User: The target is profilin from Brachionus.

Target sequence: MSWQGYVETLMATKSLTACGIFGHDGSVWATSQGFPMTAESIRQVVSSTLDSSKAASGVTVGNERYILVRGDPGVSVVLKKGQSGIVACRSAQCCIIALHDQTIKSEIALTHVGKIIDYLTKHGY

Starting nanobody, numbered sequentially like the target: QVQLQESGGGLVQAGGSLRLSCAASGSISSDNIRTWYRQAPGKQREWVATMLSNGGTFYASSVEGRFTLSRDNAKNTVYLQMNSLKPEDTAVYYCNLKGGLADYWGQGTQVTVSS

A model of the two together, with the target as the first chain:
Amino acid sequence: MSWQGYVETLMATKSLTACGIFGHDGSVWATSQGFPMTAESIRQVVSSTLDSSKAASGVTVGNERYILVRGDPGVSVVLKKGQSGIVACRSAQCCIIALHDQTIKSEIALTHVGKIIDYLTKHGY
Amino acid sequence: QVQLQESGGGLVQAGGSLRLSCAASGSISSDNIRTWYRQAPGKQREWVATMLSNGGTFYASSVEGRFTLSRDNAKNTVYLQMNSLKPEDTAVYYCNLKGGLADYWGQGTQVTVSS
């Protein structure tokens, strides 16, 4: 399965408005169409999965600010704007970032992301 | 098996331009991802720019507005047009191709920007 194939799998859950797979350095490996984050915000979220203080002031996507609500250092973060959110989870070599709207809870989005991360981790990624 | 060949590096004065090429040959996946990285002596490798198979392009903040990706599908070649070059852009530039989960790397091409 290709990196873009994992993005398509995540979008097919109907739980996300956007997602992408990024190297720990912020390099782009795959995204859904119209992925809304800048290179700078991608790096910020990726870094925050290692050290959540990197997102302590919030993350801006477009003109919207998402606030850090949970960090599991070295593993994942959850950021929220009202009922919409950003979830991200890291593996040894990459990080998946996913956005969801008010129709889905962050835990559901994170569960879908975590399953892909677990698979990648078992295969040395 | 995929092989990558970078070319187009050299010595250029600050403010100048260079165009790098990354030619790919071999069994290339149709959904391949082409990425430029660079590495200056004593520094970590730095992501520069990525072209997705659908033509979408992404740039690091340090180069956005100055560097532009393009491609020639008939030649399986991705180009990096580097304008307004700065001494800070001095590095060995590497091309990476992701096809499926496999990574392929070129040997690199040196870019040196003099003040």
């Amino acid at each position: 399965m290709s990196w873009q194939g994992y993005v398509e799998t995540l979008m097919a859950t109907k739980s996300l408005t956007a997602c992408g797979i990024f190297g720990h350095d912020g390099s782009v490996w795959a995204t859904s169409q119209g992925f809304p984050m800048t290179a700078e915000s991608i790096r910020q979220v990726v870094s925050s999965t290692l050290d959540s203080s990197k997102a302590a002031s919030g993350v801006t996507v477009g003109n919207e600010r998402y606030i850090l609500v949970r960090g599991d250092p070295g593993v994942s973060v959850v950021l929220k704007k009202g009922q919409s959110g950003i979830v991200a989870c890291r593996s040894a070599q990459c990080c998946i970032i996913a956005l969801h709207d008010q129709t889905i809870k962050s835990e559901i989005a994170l569960t879908h992301v975590g399953k892909i991360i677990d698979y990648l981790t078992k295969h040395g990624y | 098996q995929v092989q990558l060949q970078e070319s187009g590096g050299g010595l250029v004065q600050a403010g100048g331009s260079l165009r790098l090429s990354c030619a790919a040959s071999g069994s290339i996946s149709s959904d391949n991802i082409r990425t430029w990285y660079r590495q200056a002596p004593g520094k970590q490798r730095e992501w520069v720019a990525t072209m997705l198979s659908n033509g979408g392009t992404f740039y690091a903040s340090s180069v956005e507005g100055r560097f532009t990706l393009s491609r020639d599908n008939a030649k399986n070649t991705v180009y990096l047009q580097m304008n307004s070059l700065k001494p800070e852009d001095t590095a060995v530039y590497y091309c990476n191709l992701k096809g499926g989960l496999a990574d392929y790397w070129g040997q690199g091409t040196q870019v040196t920007v003099s003040s």

Expert: All structures here are modelled, and every effect on binding is a prediction drawn from them rather than a measurement.

User: Is binding gained or reduced with F58K, Y59F, G100L and L101S together?

Expert: Greatly reduced, the prediction says. In the binder's CDR2, F58 lies against target V28 and T31, whereas lysine keeps only V28. In CDR3, L101 rests on target W3 and Y125 and hydrogen-bonds to Y125 through its backbone; serine merely grazes H123 and Y125. F59 and L100 offer little contact. The pose shifts, and binder D31 loses its hydrogen bond to target S2. Lost hydrophobic packing may matter, but no single edit can be blamed.

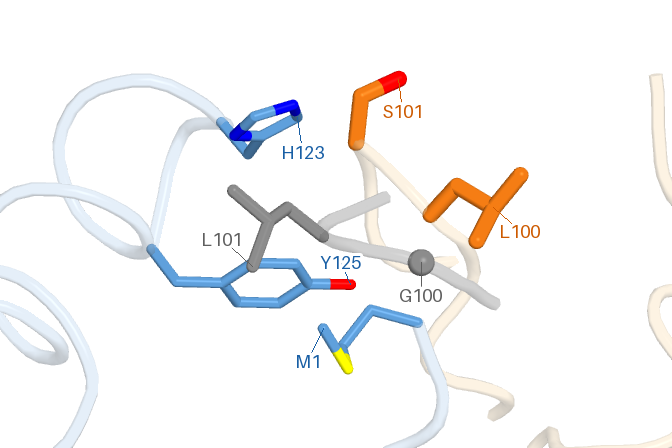
L101S and G100L near target M1, H123 and Y125, with the old binder laid onto the new pose, old side chains gray, new ones orange and target residues blue. Here and below, any dashes link polar atoms that lie close in one sampled model; only those that persist from model to model count as bonds in the text.

User: Summarise the binding consequence of D31N.

Expert: Reduced predicted binding. D31, in CDR1, hydrogen-bonds to target S2, while asparagine only brushes it. The side chains are similar in size, so the charged carboxylate is probably the better hydrogen-bond acceptor here.

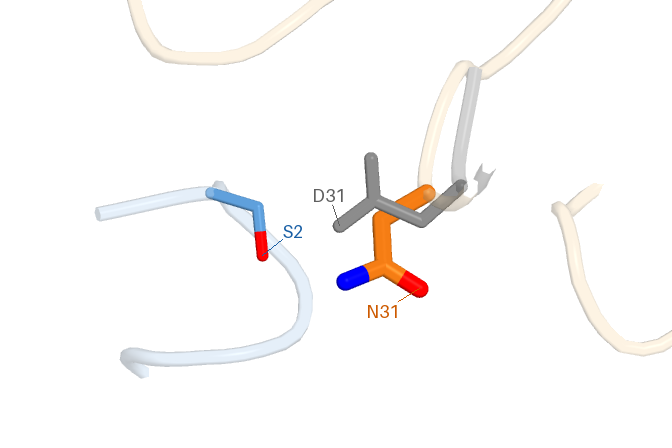
D31N beside target S2.

User: Is F58M good or bad news for binding?

Expert: Bad news: predicted binding suffers badly. Methionine keeps the contact with target V28 but loses T31. Being hydrophobic seems insufficient; the broad, rigid phenyl ring probably spans these residues better than a flexible chain.

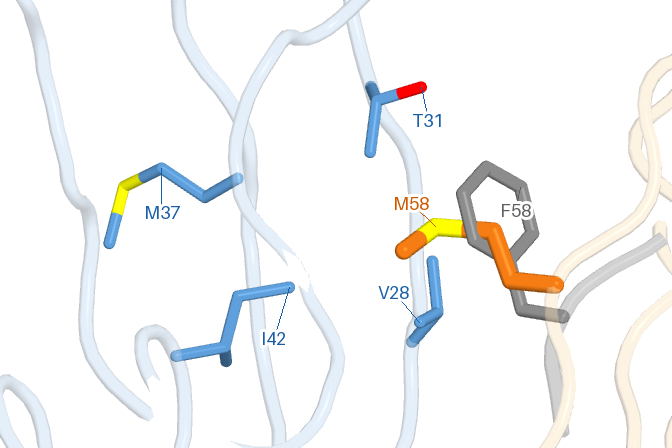
F58M with target V28, T31, M37 and I42.

User: Is the variant with G100N and L101I a stronger or weaker binder than the parent?

Expert: Much weaker, as modelled. In the parent, binder G100 skims target M1, S2 and W3, and L101 sits against W3 and Y125. The variant cannot be placed reliably on the target, so contacts do not explain the drop or separate the edits.

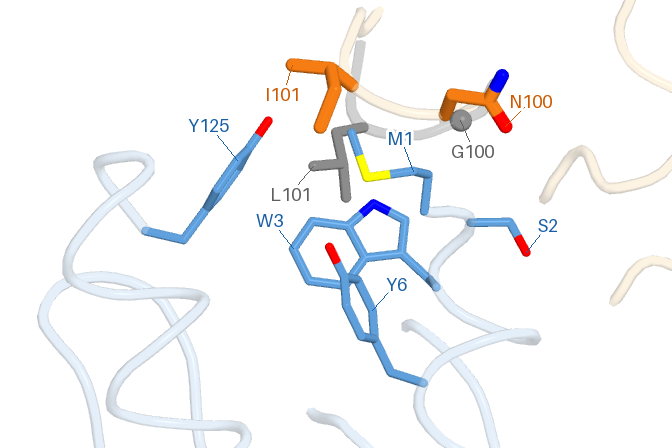
L101I and G100N with target M1, S2, W3, Y6 and Y125.

User: Say what I33T with L101G does to the interaction.

Expert: The pair is predicted to tighten it, and this variant becomes the parent. Binder I33 leans on target W3 and W29; threonine gives up W3 but stays against W29 and hydrogen-bonds to its backbone. G101 sheds leucine's packing yet keeps the backbone bond to target Y125, and binder L52 gains contact with target T31. The new hydrogen bond may help, though the credit belongs to both edits together.

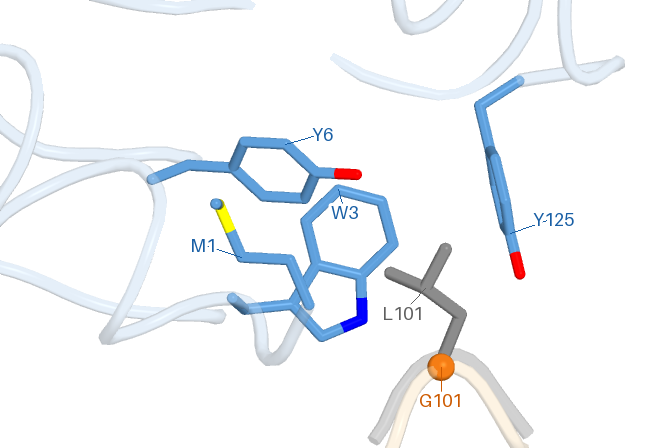
L101G with target M1, W3, Y6 and Y125.

User: Is binding gained or reduced with L52F?

Expert: Sharply reduced in the prediction. L52, in CDR2, nestles against target A30 and T31, and with phenylalanine no dependable binding arrangement emerges. The ring may be the wrong shape for a spot so close to the target's strand.

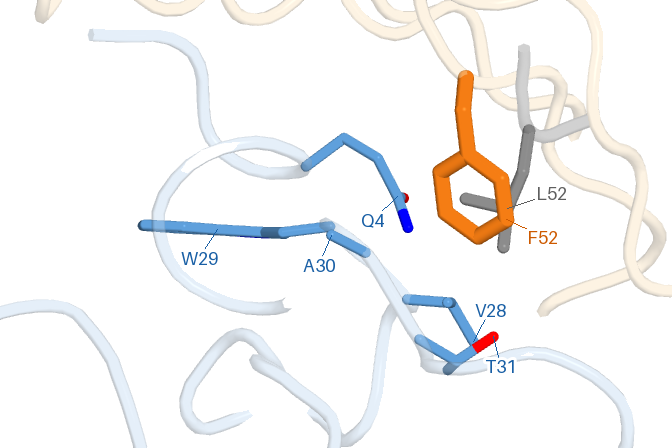
L52F with target Q4, V28, W29, A30 and T31.

User: What is the binding consequence of G100N alone?

Expert: Enhanced predicted binding, so N100 is carried forward. Glycine only grazes target S2, asparagine makes no lasting contact, and binder Y37 even loses its hydrogen bond to target S27. The contacts do not explain the gain, although replacing glycine might restrain the CDR3 loop.

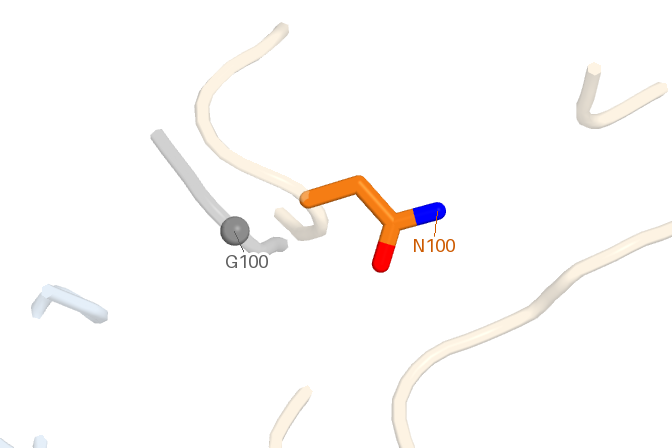
G100N, with no target residue close enough to be drawn.

User: Is G101I good or bad news?

Expert: Bad news: computed binding falls. Binder G101 now only brushes target Y125, and isoleucine makes fuller contact with it. Binder D31 also gains a hydrogen bond to the backbone of target Q4, but binder T33 loses its bond to the W29 backbone. That trade may outweigh the added packing.

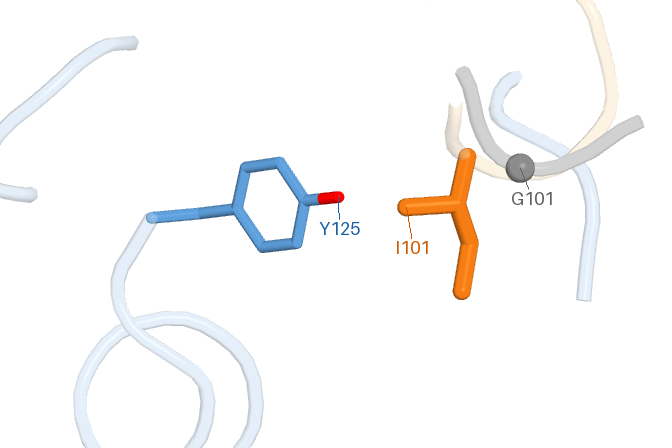
G101I beside target Y125.

User: Is the D31E variant stronger or weaker than the parent?

Expert: Weaker, by prediction. Binder D31 hydrogen-bonds to target S2 and now also rests against Q4. Glutamate keeps the bond, but loses the Q4 contact and brings its negative charge close to target E8. Repulsion plausibly makes the longer acid a poorer fit.

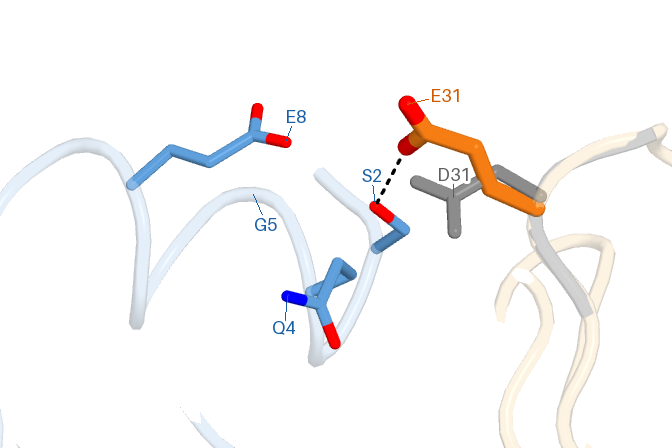
D31E with target S2, Q4, G5 and E8.

User: Say what L52H, N54G, F58L and Y59R do to the interaction.

Expert: They are expected to loosen it greatly. In the parent's CDR2, L52 covers target A30 and T31, N54 hydrogen-bonds to the T31 backbone, F58 meets V28, T31 and F35, and Y59 skims A39. The variant has no trustworthy placement. Much of this loop's contact surface changes at once, so the cause cannot be narrowed down.

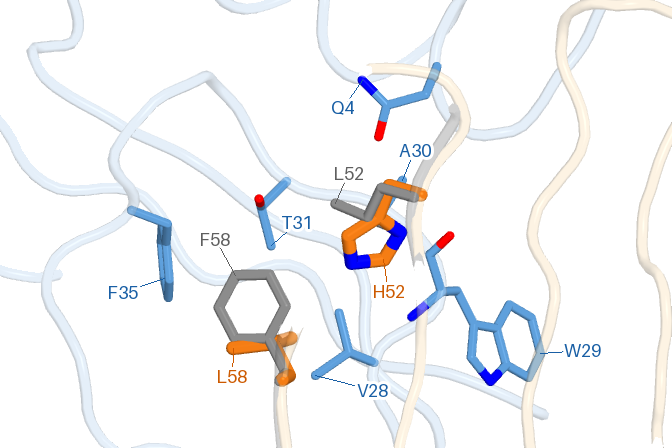
L52H and F58L with target Q4, V28, W29, A30, T31 and F35, the variant laid onto the parent's pose.

User: Is binding gained or reduced with D31K, T50Y, F58D and Y59W?

Expert: Heavily reduced in the model, which finds no convincing way to dock it. Binder T50 normally sits against target V28 and hydrogen-bonds to its backbone, a close fit that tyrosine could crowd. D31K reverses the charge facing target S2, F58D puts an acid on a largely hydrophobic patch, and Y59W enlarges a marginal residue near target A39. Any of these could contribute.

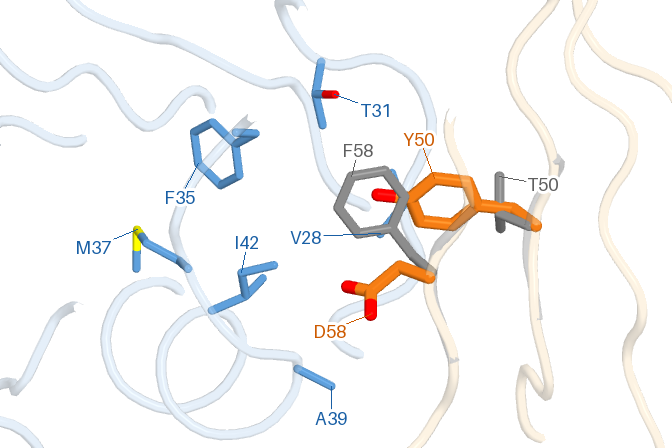
F58D and T50Y with target V28, T31, F35, M37, A39 and I42, the variant laid onto the parent's pose.

User: Summarise the binding consequence of T33S with G101I.

Expert: Reduced predicted binding. Binder T33 hydrogen-bonds to the backbone of target W29, while serine hardly reaches that residue despite keeping a hydroxyl. I101 makes a backbone hydrogen bond to target Y125, and binder L52 picks up target V28, apparently without compensating. G101I also lowers predicted binding alone, so serine's share is uncertain.

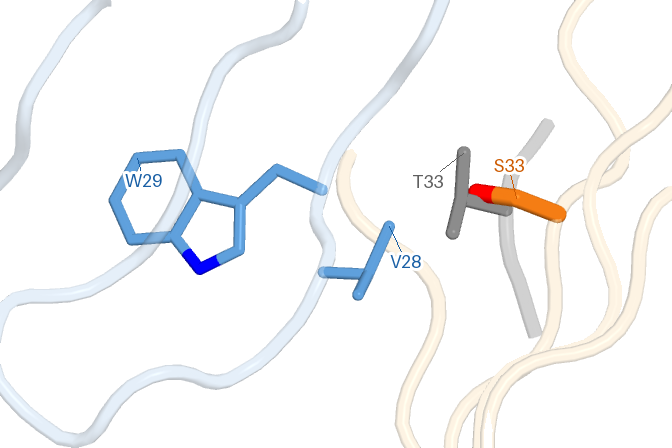
T33S with target V28 and W29.

User: Is L52D good or bad news?

Expert: Bad news: predicted binding drops steeply. Aspartate replaces leucine's packing against target A30 and T31 with a hydrogen bond to T31. Binder Y37 and S53 also gain hydrogen bonds, to target S27 and Q4. These polar contacts probably cannot repay the lost hydrophobic fit and the cost of taking a charge out of water.

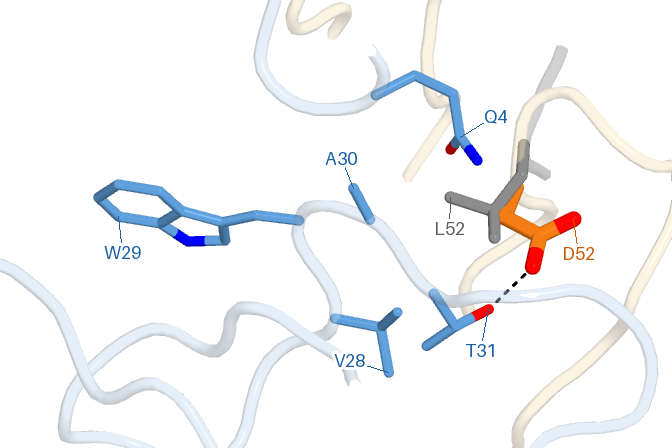
L52D with target Q4, V28, W29, A30 and T31.

User: Is the variant with T33S, G99L, G101I and A102R stronger or weaker than the parent?

Expert: Stronger, as predicted, and it becomes the parent. Binder S33 again gives up the bond to the target's W29 backbone, and L52 again gains target V28. This time I101 lies against both W3 and Y125 on the target, where glycine only skims Y125. Since T33S with G101I fares worse by itself, the difference comes from G99L, A102R or both. Neither position makes a persistent target contact before or after, so they may act by shaping CDR3 to seat the isoleucine.

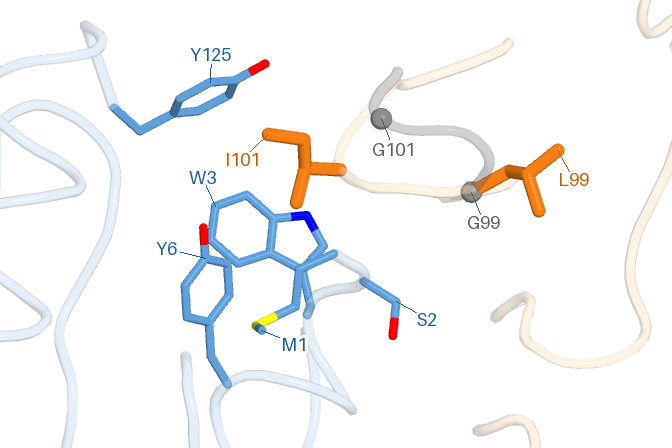
G101I and G99L with target M1, S2, W3, Y6 and Y125.

User: Say what D31E, L52G, S53G and F58Y do to the interaction.

Expert: They loosen it severely in the prediction, leaving no credible pose. Glycine removes the binder's L52 side chain from target V28, A30 and T31, and also trims S53, which grazes target Q4. Glutamate lengthens the acid facing target S2, and tyrosine adds a hydroxyl to the ring on V28 and T31. Losing leucine is a plausible cause, but is not isolated here.

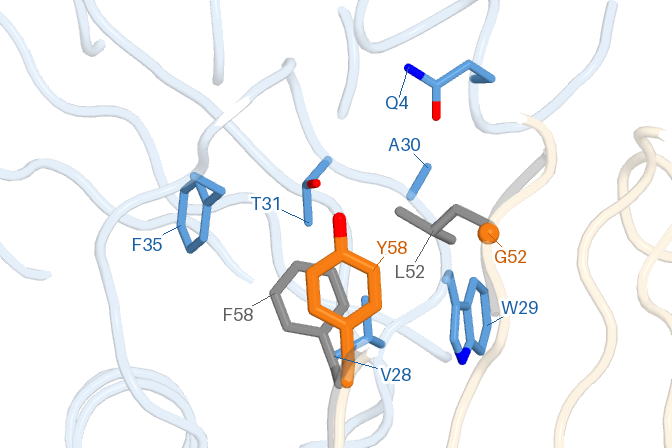
F58Y and L52G with target Q4, V28, W29, A30, T31 and F35, the variant laid onto the parent's pose.

User: Is binding gained or reduced with T50V, S53D, Y59S and N100T?

Expert: Reduced, according to the model. Binder V50 still touches target V28 but lacks the hydroxyl to bond with its backbone. D53 loses the light contact with target Q4, and S59 still skims A39. Unlike the loosely placed asparagine, T100 engages target M1, S2, W3 and Y6, with hydrogen bonds involving M1 and Y125. However, binder D31 loses its bond to S2, W47 leaves A39 and K98 leaves W3. The new contacts seem to come at the expense of useful ones.

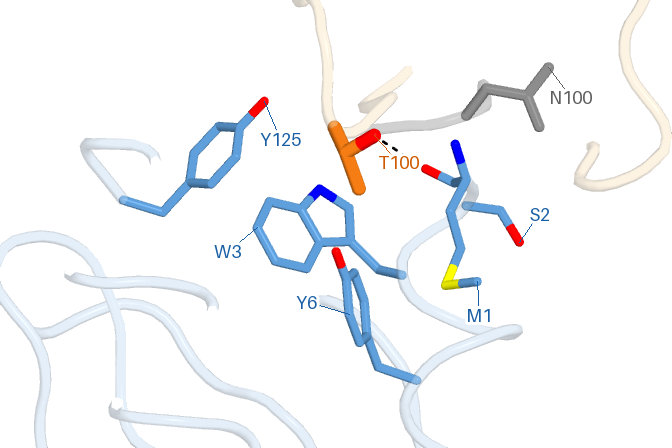
N100T with target M1, S2, W3, Y6 and Y125, the old binder laid onto the new pose.

User: What is the binding consequence of S53D alone?

Expert: Essentially unaltered predicted binding, and the parent stays. Serine only brushes target Q4, and aspartate has no stable contact, so it probably remains in water. Binder L52 loses target V28 without evident cost. This suggests that the previous variant's drop involves its other edits.

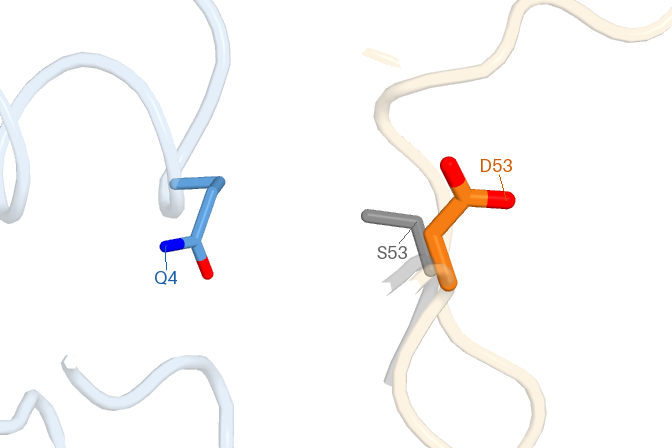
S53D beside target Q4.

User: Is the combination of D31T, T35I, L52M and F58Y good or bad news?

Expert: Bad news: predicted binding falls a long way, and no reliable complex emerges. The edits remove the binder's acid facing target S2, enlarge binder T35 where it grazes target V28, and alter both CDR2 side chains resting on V28 and T31. Methionine and tyrosine look conservative, but this combination cannot show whether either is tolerated alone.

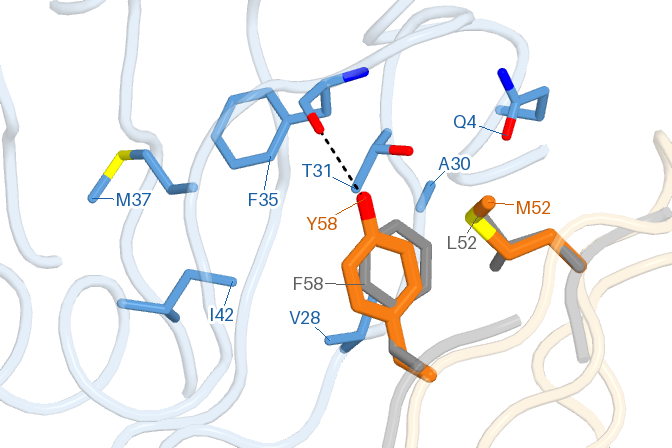
L52M and F58Y with target Q4, V28, A30, T31, F35, M37 and I42.

User: Which design is best overall?

Expert: The one carrying I33S, G99L, G100N, L101I and A102R relative to the start. It has a confidently modelled interface and far better predicted binding than the starting nanobody.

Its sequence is: QVQLQESGGGLVQAGGSLRLSCAASGSISSDNSRTWYRQAPGKQREWVATMLSNGGTFYASSVEGRFTLSRDNAKNTVYLQMNSLKPEDTAVYYCNLKLNIRDYWGQGTQVTVSS

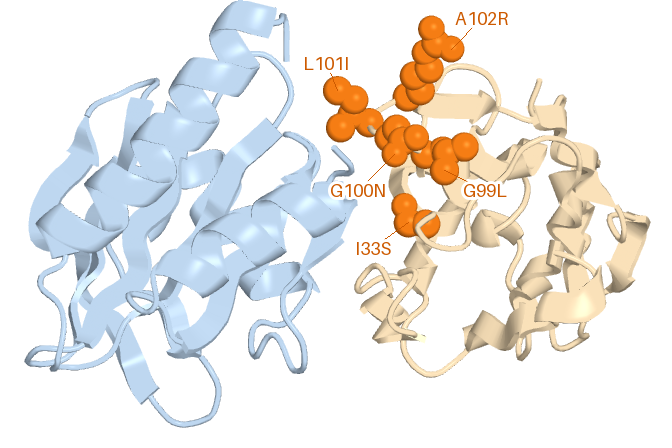
The final complex, with the target pale blue, the binder pale orange and side chains that differ from the start as orange spheres.

User: What does this target want from a binder?

Expert: The predictions favor a closely fitted, mostly hydrophobic cover over target S27 to T31. Binder L52 and F58 are central, with leucine on V28, A30 and T31 and a phenyl ring on V28 and T31. T50 adds a small side chain that hydrogen-bonds to the V28 backbone, while framework Y37 and W47, never edited, lie against S27.

Around the target's N-terminus, the predictions favor a short acid at binder position 31 to bond with S2. K98 rests against target W3 and W29, and I101 against W3 and Y125, although isoleucine belongs to an improved design only alongside S33, L99 and R102. Asparagine is favored over glycine at 100 despite little contact, and position 53 accepts serine or aspartate.

They argue against phenylalanine or aspartate at binder position 52, methionine at 58, a neutral amide at 31 or a longer acid there that approaches target E8, and changing several of these anchors at once. Extra contacts do not ensure better predicted binding, especially when they displace existing ones.